Designing a Minibinder for an Exonuclease Domain-Containing Protein

The target here is an exonuclease domain-containing protein, and the binder is a 65-residue minibinder. The structures and the effects on binding are all computed from models, and none has been tested at the bench.

Target sequence: MSSIYSKLKDIIIIDVEASGSYPIEIGFITSSGKIESNLIRRHHSWLSWDYRAERKVHKISKNMLSSHGISVRNACTWLNESLCGKTVYSDCAQNDNKWLRALFSAGNCGQNFRVLDTNNLMPQYPKRFYNEKFLEFKRKNYKLTQQHRVDSDVLVIKDSLLELAELEEFINEQFN
Starting binder sequence: MLTEKQKKKIMDFLSQFKSFYKDLKKNADDSKEIKELLKTAEKYLKNLNLTEDNITSKAQEVVSR

The predicted pose of the binder on its target:
């Protein structure tokens, strides 16, 4: 059975912040710890704004997007060039895939990489144990941040997966 | 020497695995999917040198470290 450690060797973790149905910030961390992220300028067809998420979650304003965001087209190019042919992981892949579909639809191009949920990295049983410990590690690591931005979130997810890999190794060592 | 936190992690793992394994055995006759999960769980126990019969004694051994 492959260990969590072995699955993390070439891992890429992706995270998306959104306003309702539309992505506003996307970032990823590589196995080496390199982080890349971009704010996404609003596409003209994206007409709604989720003020609750702005106030309570990400603290990203419309003005931040207009001032510092890249275009949807450039975001699609950036992600495709960076992630071409790879499988990357998200701790909320259902939502992140929905937001990525909105991005690539607005950019009129195809996505050339896959996003799977981090749940696919867990030992198949007892999967609940590992999922509960992963959530526990994430909660601990999120307490060390003041805002939920993609660059801090991908690091939290990666660090929590590393702690989980250490736990798996520790448990296996007890039963030699 | 194991810390109390380390012992708790091991005991939590064993408790959840025992409960999960017991539920699989209880329901194995109802589903081909559950039978396949049971086979995988038994292989995983074997890889850890664990059996259904020795989980409790292994738990006590770990606690006493």
């Amino acid at each position: 059975m492959s260990s969590i450690y072995s699955k993390l060797k070439d891992i890429i973790i992706i995270d998306v912040e959104a306003s309702g149905s539309y992505p506003i910030e996307i970032g990823f961390i590589t196995s080496s710890g390199k982080i890349e992220s971009n704010l996404i300028r609003r596409h003209h067809s994206w007409l709604s704004w989720d003020y609750r998420a702005e106030r309570k979650v990400h603290k990203i304003s419309k003005n931040m997007l207009s001032s510092h965001g890249i275009s949807v087209r450039n975001a699609c190019t950036w992600l495709n060039e960076s992630l071409c042919g790879k499988t990357v992981y998200s701790d909320c892949a259902q939502n992140d895939n929905k937001w990525l579909r909105a991005l690539f639809s607005a950019g009129n191009c195809g996505q050339n990489f896959r996003v799977l949920d981090t749940n696919n990295l867990m030992p198949q049983y007892p999967k609940r144990f590992y999922n509960e410990k992963f959530l526990e590690f994430k909660r601990k690591n999120y307490k060390l941040t003041q805002q939920h931005r993609v660059d801090s979130d991908v690091l939290v997810i990666k660090d929590s997966l590393l702690e989980l890999a250490e736990l798996e190794e520790f448990i296996n060592e007890q039963f030699n | 020497m194991l810390t109390e936190k380390q012992k708790k992690k091991i005991m939590d793992f064993l408790s959840q695995f025992k409960s999960f394994y017991k539920d699989l055995k209880k329901n194995a006759d109802d589903s081909k999917e559950i039978k396949e999960l049971l086979k995988t769980a038994e292989k995983y126990l074997k890889n850890l040198n664990l059996t259904e019969d020795n989980i409790t004694s292994k738990a006590q051994e770990v606690v006493s470290r």

The first variant carries two replacements, Phe13Ile on the binder's first helix and Leu48Phe on its second. In the starting design, Phe13 packs against the target's Pro126, Phe129, Ile171 and Phe175, and Leu48 also rests on Phe175. The variant's affinity for the target is estimated to be lower than that of the starting design, which stays the parent. The model gives no reliable placement for the pair, so there are no new contacts to read. One possible reason is that isoleucine gives up the aromatic ring that Phe13 offers a largely aromatic patch, though the two changes can't be separated.

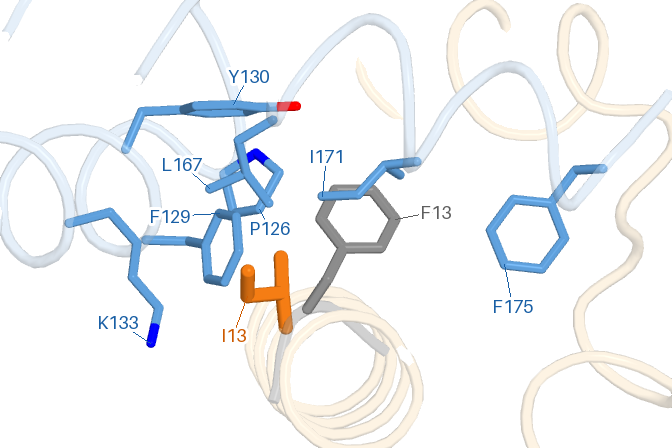
Binder replacement Phe13Ile laid onto the earlier design's pose, with the old side chain in gray, the new one in orange, and target residues including Phe129, Ile171 and Phe175 in blue. The close-ups each come from a single predicted structure, whose polar contacts are dashed; only those that persist from model to model count as bonds in the text.

The next variant combines Ile10Val on helix 1 with Leu37Gln on helix 2. Ile10 packs on the target's Phe170 and Gln174, while Leu37 only grazes Gln124. If the binder takes on both replacements, its engagement with the target will likely be enhanced, and this variant becomes the parent. Val10 keeps Phe170 but loses Gln174, Gln37 now packs on Tyr125, and the binder's Phe17 lets go of Tyr125. The new contact at position 37 may help, but the model doesn't show which replacement matters.

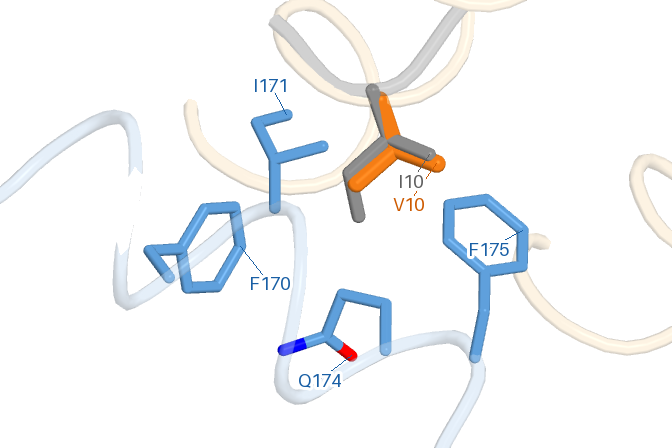
Binder replacement Ile10Val near target residues Phe170, Ile171, Gln174 and Phe175.

A single change is now made to the binder: Gln6Glu, on helix 1, where Gln6 packs on the target's Phe170. The predicted outcome for binding is essentially no change, and the parent keeps Gln6. Glu6 still lies against Phe170, and Phe17 regains Tyr125. Adding a negative charge here seems to bring neither a clear gain nor a clear cost, perhaps because the contact with Phe170 survives.

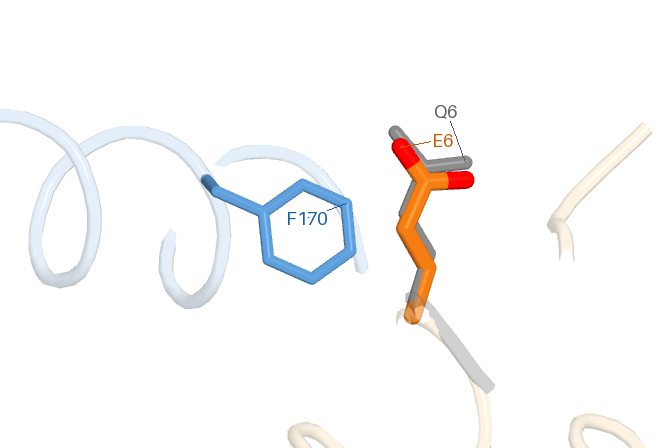
Binder replacement Gln6Glu beside target residue Phe170.

Position 6 changes again in the next variant, this time together with its neighbor along the helix: Gln6Leu and Phe13Met. Gln6 touches Phe170, and Phe13 still packs on Pro126, Phe129, Ile171 and Phe175. The pair is expected to weaken binding by a large margin, so the parent is unchanged. The model can't settle on a trustworthy pose. Methionine is greasy and flexible but not aromatic, which may make it a poor stand-in for Phe13; the part played by Leu6 is unknown.

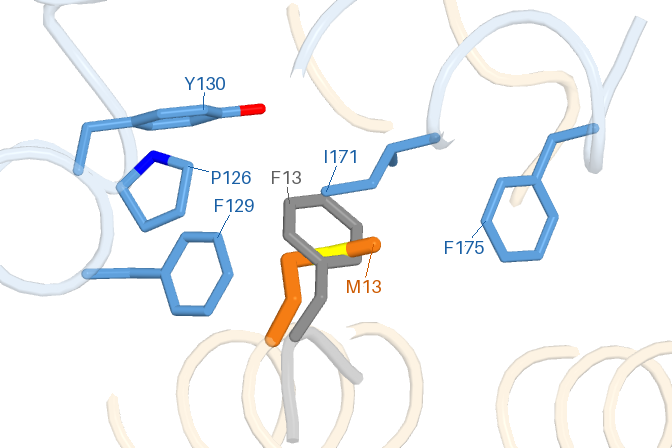
Binder replacement Phe13Met near target residues Pro126, Phe129, Tyr130, Ile171 and Phe175.

Leu2Ala, in the loop before helix 1, is paired with Gln16Leu on the helix itself. Leu2 packs on Phe170. Gln16 packs on Phe129, and its side chain hydrogen-bonds to that residue's backbone and to Glu132. Should both replacements be made, recognition of the target is predicted to deteriorate, and the parent carries on as before. The placement is again too uncertain to interpret. Alanine is smaller than leucine, and leucine at 16 can't form hydrogen bonds through its side chain, so either change could plausibly contribute.

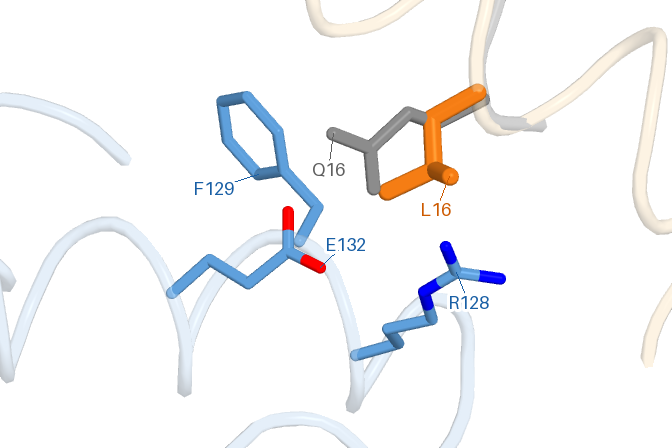
Binder replacement Gln16Leu near target residues Arg128, Phe129 and Glu132.

The next variant has one replacement, Asn27Glu, toward the far end of helix 1. Asn27 makes no lasting contact with the target. The variant's affinity is estimated to be much higher than that of the running best, and it becomes the new parent. Glu27 doesn't touch the target either. Elsewhere, Lys9 now packs on Phe170, Phe13 gains Leu167 but loses Pro126 and Phe175, and Gln16 trades its hydrogen bond to the Phe129 backbone for one to Lys133. These contacts shift without explaining why the predicted gain is so large.

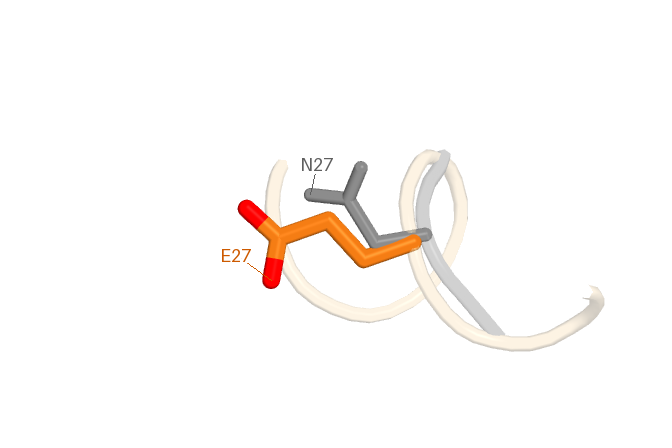
Binder replacement Asn27Glu, with the old binder laid onto the new pose and no target residue close enough to be drawn.

Leu2Asp and Gln6His come together next. In the parent, both Leu2 and Gln6 pack on the target's Phe170. If the binder takes on this pair, its engagement with the target will likely be impaired, so the parent stands. Asp2 has no stable partner on the target, while His6 stays on Phe170. Thr3 reaches Phe170, Lys9 forms a salt bridge with Glu163 but leaves Phe170, Phe13 gains Tyr130, and Val10 loses Phe175. A charged aspartate is probably a poor match for the greasy surface that Leu2 covers.

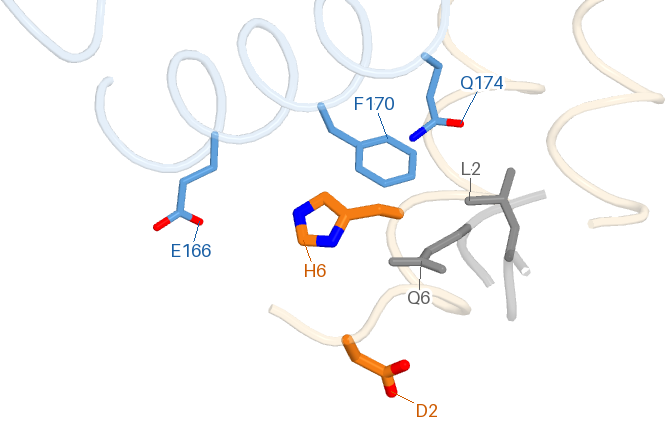
Binder replacements Gln6His and Leu2Asp near target residues Glu166, Phe170 and Gln174.

Two aromatic replacements on helix 1 follow: Gln6Phe and Phe20Tyr. Gln6 packs on Phe170, and Phe20 packs on Pro126, Arg128, Phe129 and Glu132. The predicted outcome for binding is an improvement, and this variant takes over as the parent. Phe6 now packs on Glu166, Leu167 and Phe170, while Tyr20 keeps only Phe129. Lys9 forms a salt bridge with Glu163 but sits near the like-charged Lys140. Val10 swaps Phe175 for Leu167, and Leu14 also leaves Phe175. The broader greasy contact of Phe6 is a likely contributor, though Tyr20 can't be ruled out.

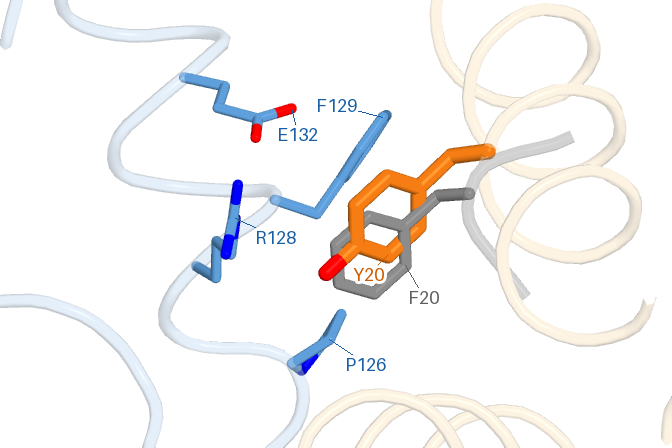
Binder replacement Phe20Tyr near target residues Pro126, Arg128, Phe129 and Glu132.

Leu50Tyr is a single replacement in the loop after helix 2, where Leu50 packs on the target's Phe175. It is expected to weaken binding severely, and the parent keeps Leu50. No dependable pose emerges, so the contacts can't say why. Tyrosine is bulkier and more polar than leucine, and this spot may not have room for it.

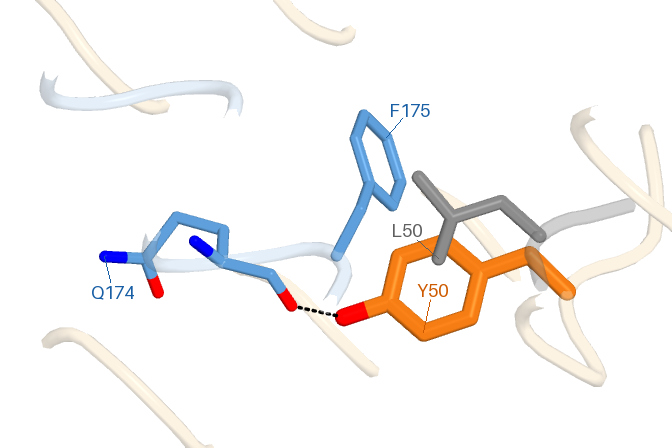
Binder replacement Leu50Tyr near target residues Gln174 and Phe175.

Lys9Tyr, on helix 1, replaces the lysine that bridges to Glu163 and lies near Lys140. Should it be made, recognition of the target is predicted to deteriorate sharply, leaving the parent in place. The binder shifts on the surface. Tyr9 packs on Lys133, Glu136, Phe137 and Leu167 and hydrogen-bonds to Glu136. Asp12 gains Phe129 and a salt bridge with Lys133, and Phe13 gains Pro126 but loses Tyr130 and Lys133, while Val10 loses Leu167. The new contacts don't make up for the change, and the lost charge pairing with Glu163 may be part of the cost.

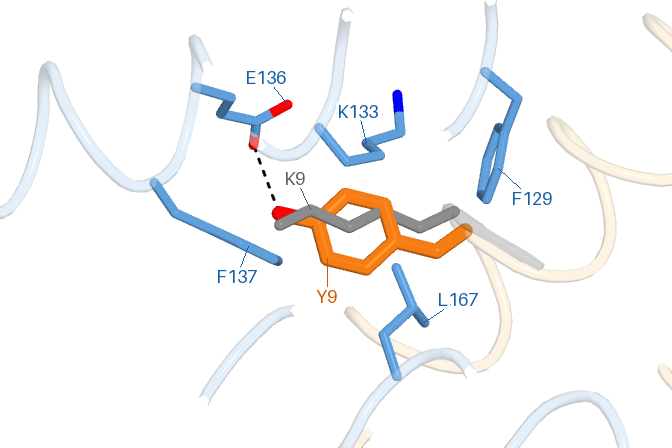
Binder replacement Lys9Tyr, with the old binder laid onto the new pose, near target residues Phe129, Lys133, Glu136, Phe137 and Leu167.

Val10Tyr on helix 1 is joined by Tyr44Leu on helix 2. Val10 packs on Leu167 and Phe170, and Tyr44 packs on Tyr125 and Pro126. The variant's affinity is estimated to be far lower than that of the running best, which remains the parent. The model offers no pose worth reading. Tyrosine may be too large for position 10, and leucine removes an aromatic ring from position 44, but the two effects are tangled.

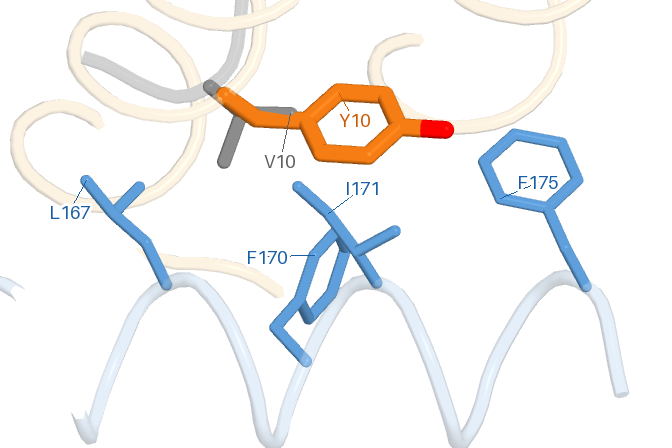
Binder replacement Val10Tyr laid onto the earlier design's pose, near target residues Leu167, Phe170, Ile171 and Phe175.

Phe6Tyr alters one residue on helix 1, where Phe6 packs on Glu166, Leu167 and Phe170. With it, the binder's engagement with the target will likely be impaired, and Phe6 stays in the parent. Tyr6 keeps all three contacts and adds a hydrogen bond to Glu166. Val10 loses Leu167, and Leu14 trades Ile171 for Phe175. The added hydroxyl may cost more among greasy neighbors than its hydrogen bond returns.

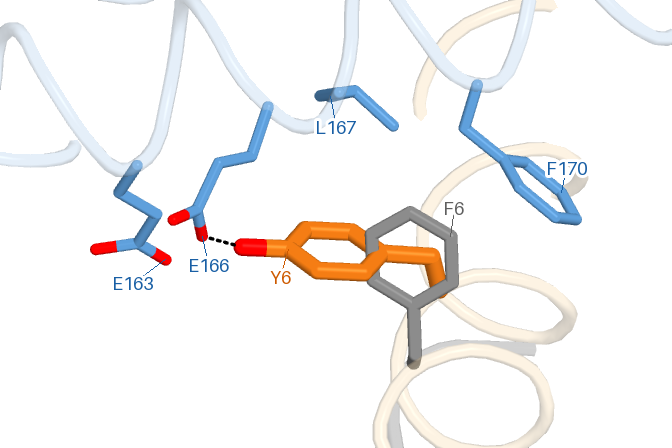
Binder replacement Phe6Tyr near target residues Glu163, Glu166, Leu167 and Phe170.

Two changes are made to helix 1: Phe13Ile and Gln16Leu. In the current parent, Phe13 packs on Phe129, Tyr130, Lys133, Leu167 and Ile171, and Gln16 packs on Phe129 and hydrogen-bonds to Lys133. The predicted outcome for binding is a steep decline, and the parent is retained. The binder moves. Ile13 touches only Phe129, Phe170 and Ile171, and Leu16 keeps Phe129 without the hydrogen bond. Leu2 loses Phe170, while Phe6 gives up Glu166 and Leu167 for Gln174. Lys9 gains Phe170, and Leu14 gains Phe175. Losing both an aromatic ring and a polar partner fits the result, but the shares are unknown.

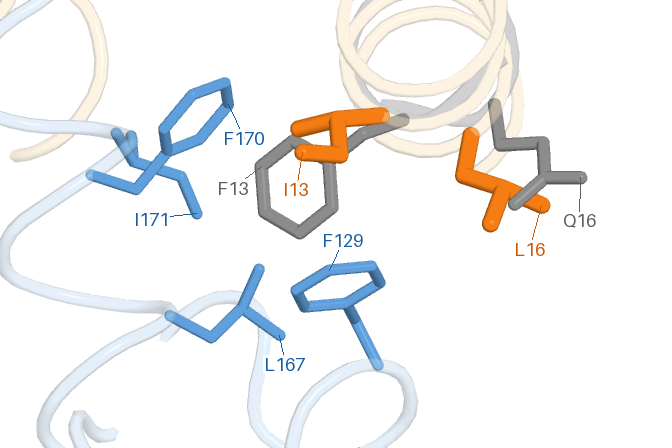
Binder replacements Phe13Ile and Gln16Leu, with the old binder laid onto the new pose, near target residues Phe129, Leu167, Phe170 and Ile171.

Leu2Met returns to the opening loop, where Leu2 packs on Phe170. It is expected to leave binding about as it is, and the parent keeps Leu2. Met2 packs on the same phenylalanine. Both side chains are greasy and of similar size, which probably explains why they are interchangeable here.

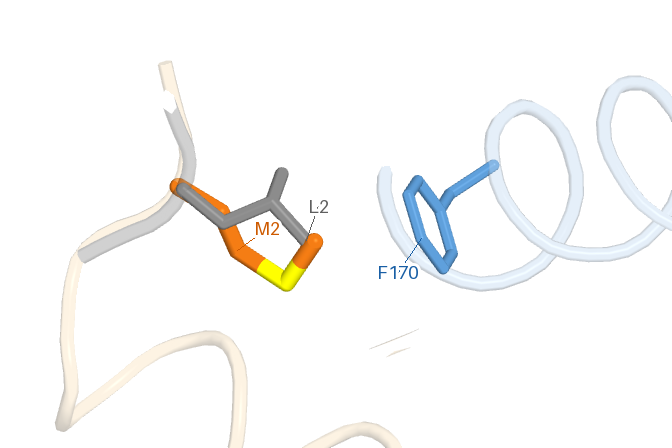
Binder replacement Leu2Met beside target residue Phe170.

Lys43Phe sits on helix 2, where Lys43 packs on the target's Tyr125. Should it be made, recognition of the target is predicted to continue nearly unaltered, and Lys43 is kept. Phe43 also packs on Tyr125, and the neighboring Tyr44 gains packing and a hydrogen bond with Tyr130. Those additions bring no clear predicted benefit, and the contacts don't say why.

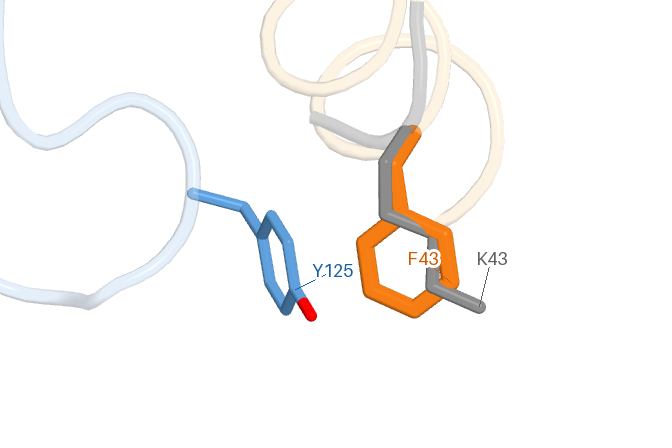
Binder replacement Lys43Phe beside target residue Tyr125.

The next variant joins Phe17Ile on helix 1 to Thr40Phe on helix 2. Phe17 packs on Pro126 and Phe129, and Thr40 packs on Tyr125. The variant's affinity is estimated to be far lower than that of the running best, so neither replacement is adopted. Ile17 keeps Phe129 but loses Pro126, while Phe40 stays on Tyr125. Leu14 swaps Ile171 for Phe175, Gln37 loses Arg128, Lys43 loses Tyr125, and Lys5 comes near the like-charged Lys140. The smaller, non-aromatic side chain at 17 may matter, but Phe40 could share the blame.

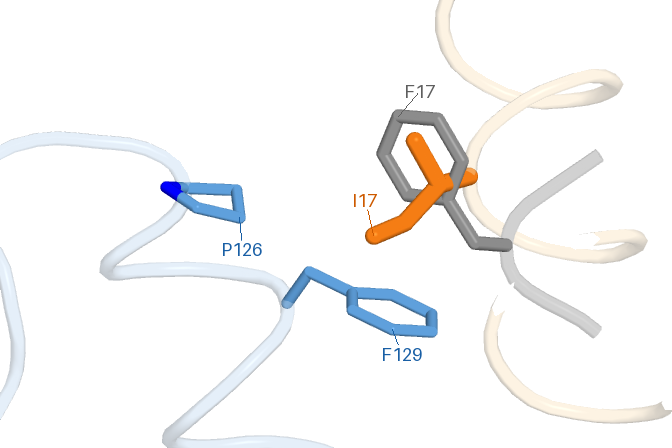
Binder replacement Phe17Ile near target residues Pro126 and Phe129.

That was the last variant. The best design overall is the one that introduced Gln6Phe and Phe20Tyr, which also carries Ile10Val, Leu37Gln and Asn27Glu. It is predicted to bind far better than the starting design.

Final binder sequence: MLTEKFKKKVMDFLSQFKSYYKDLKKEADDSKEIKEQLKTAEKYLKNLNLTEDNITSKAQEVVSR

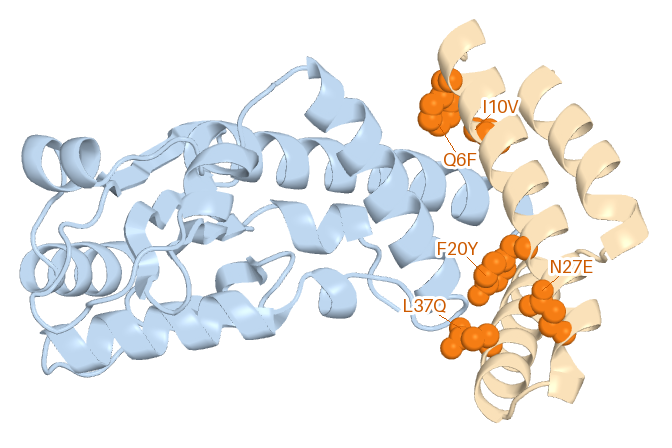
The whole final complex, with the target in pale blue, the binder in pale orange, and the side chains that differ from the start shown as orange spheres.

What the predictions favor for this target is a greasy, partly aromatic face on helix 1, with a few well-placed polar groups. Position 2 wants a mid-sized greasy side chain: leucine and methionine look equivalent, while alanine and aspartate appear only in weaker pairs. Position 6 favors phenylalanine over tyrosine, the clearest comparison there, and position 13 favors phenylalanine, since isoleucine and methionine fare worse in every pairing. Phe17 is also worth keeping, though its one test was shared. Valine suits position 10, and tyrosine there is suspect.

Among the polar positions, Lys9 should stay, as tyrosine alone is predicted to be very costly. Gln16 is best kept too, because leucine appears only in losing pairs. In the loop after helix 2, Leu50 should not become tyrosine. Position 43 tolerates lysine or phenylalanine. Glu27 is favored despite touching nothing on the target, a reminder that a residue away from the interface can still matter to the prediction. The main things to avoid are charge at position 2, lost aromatic rings on helix 1, and added bulk where a smaller greasy side chain already fits.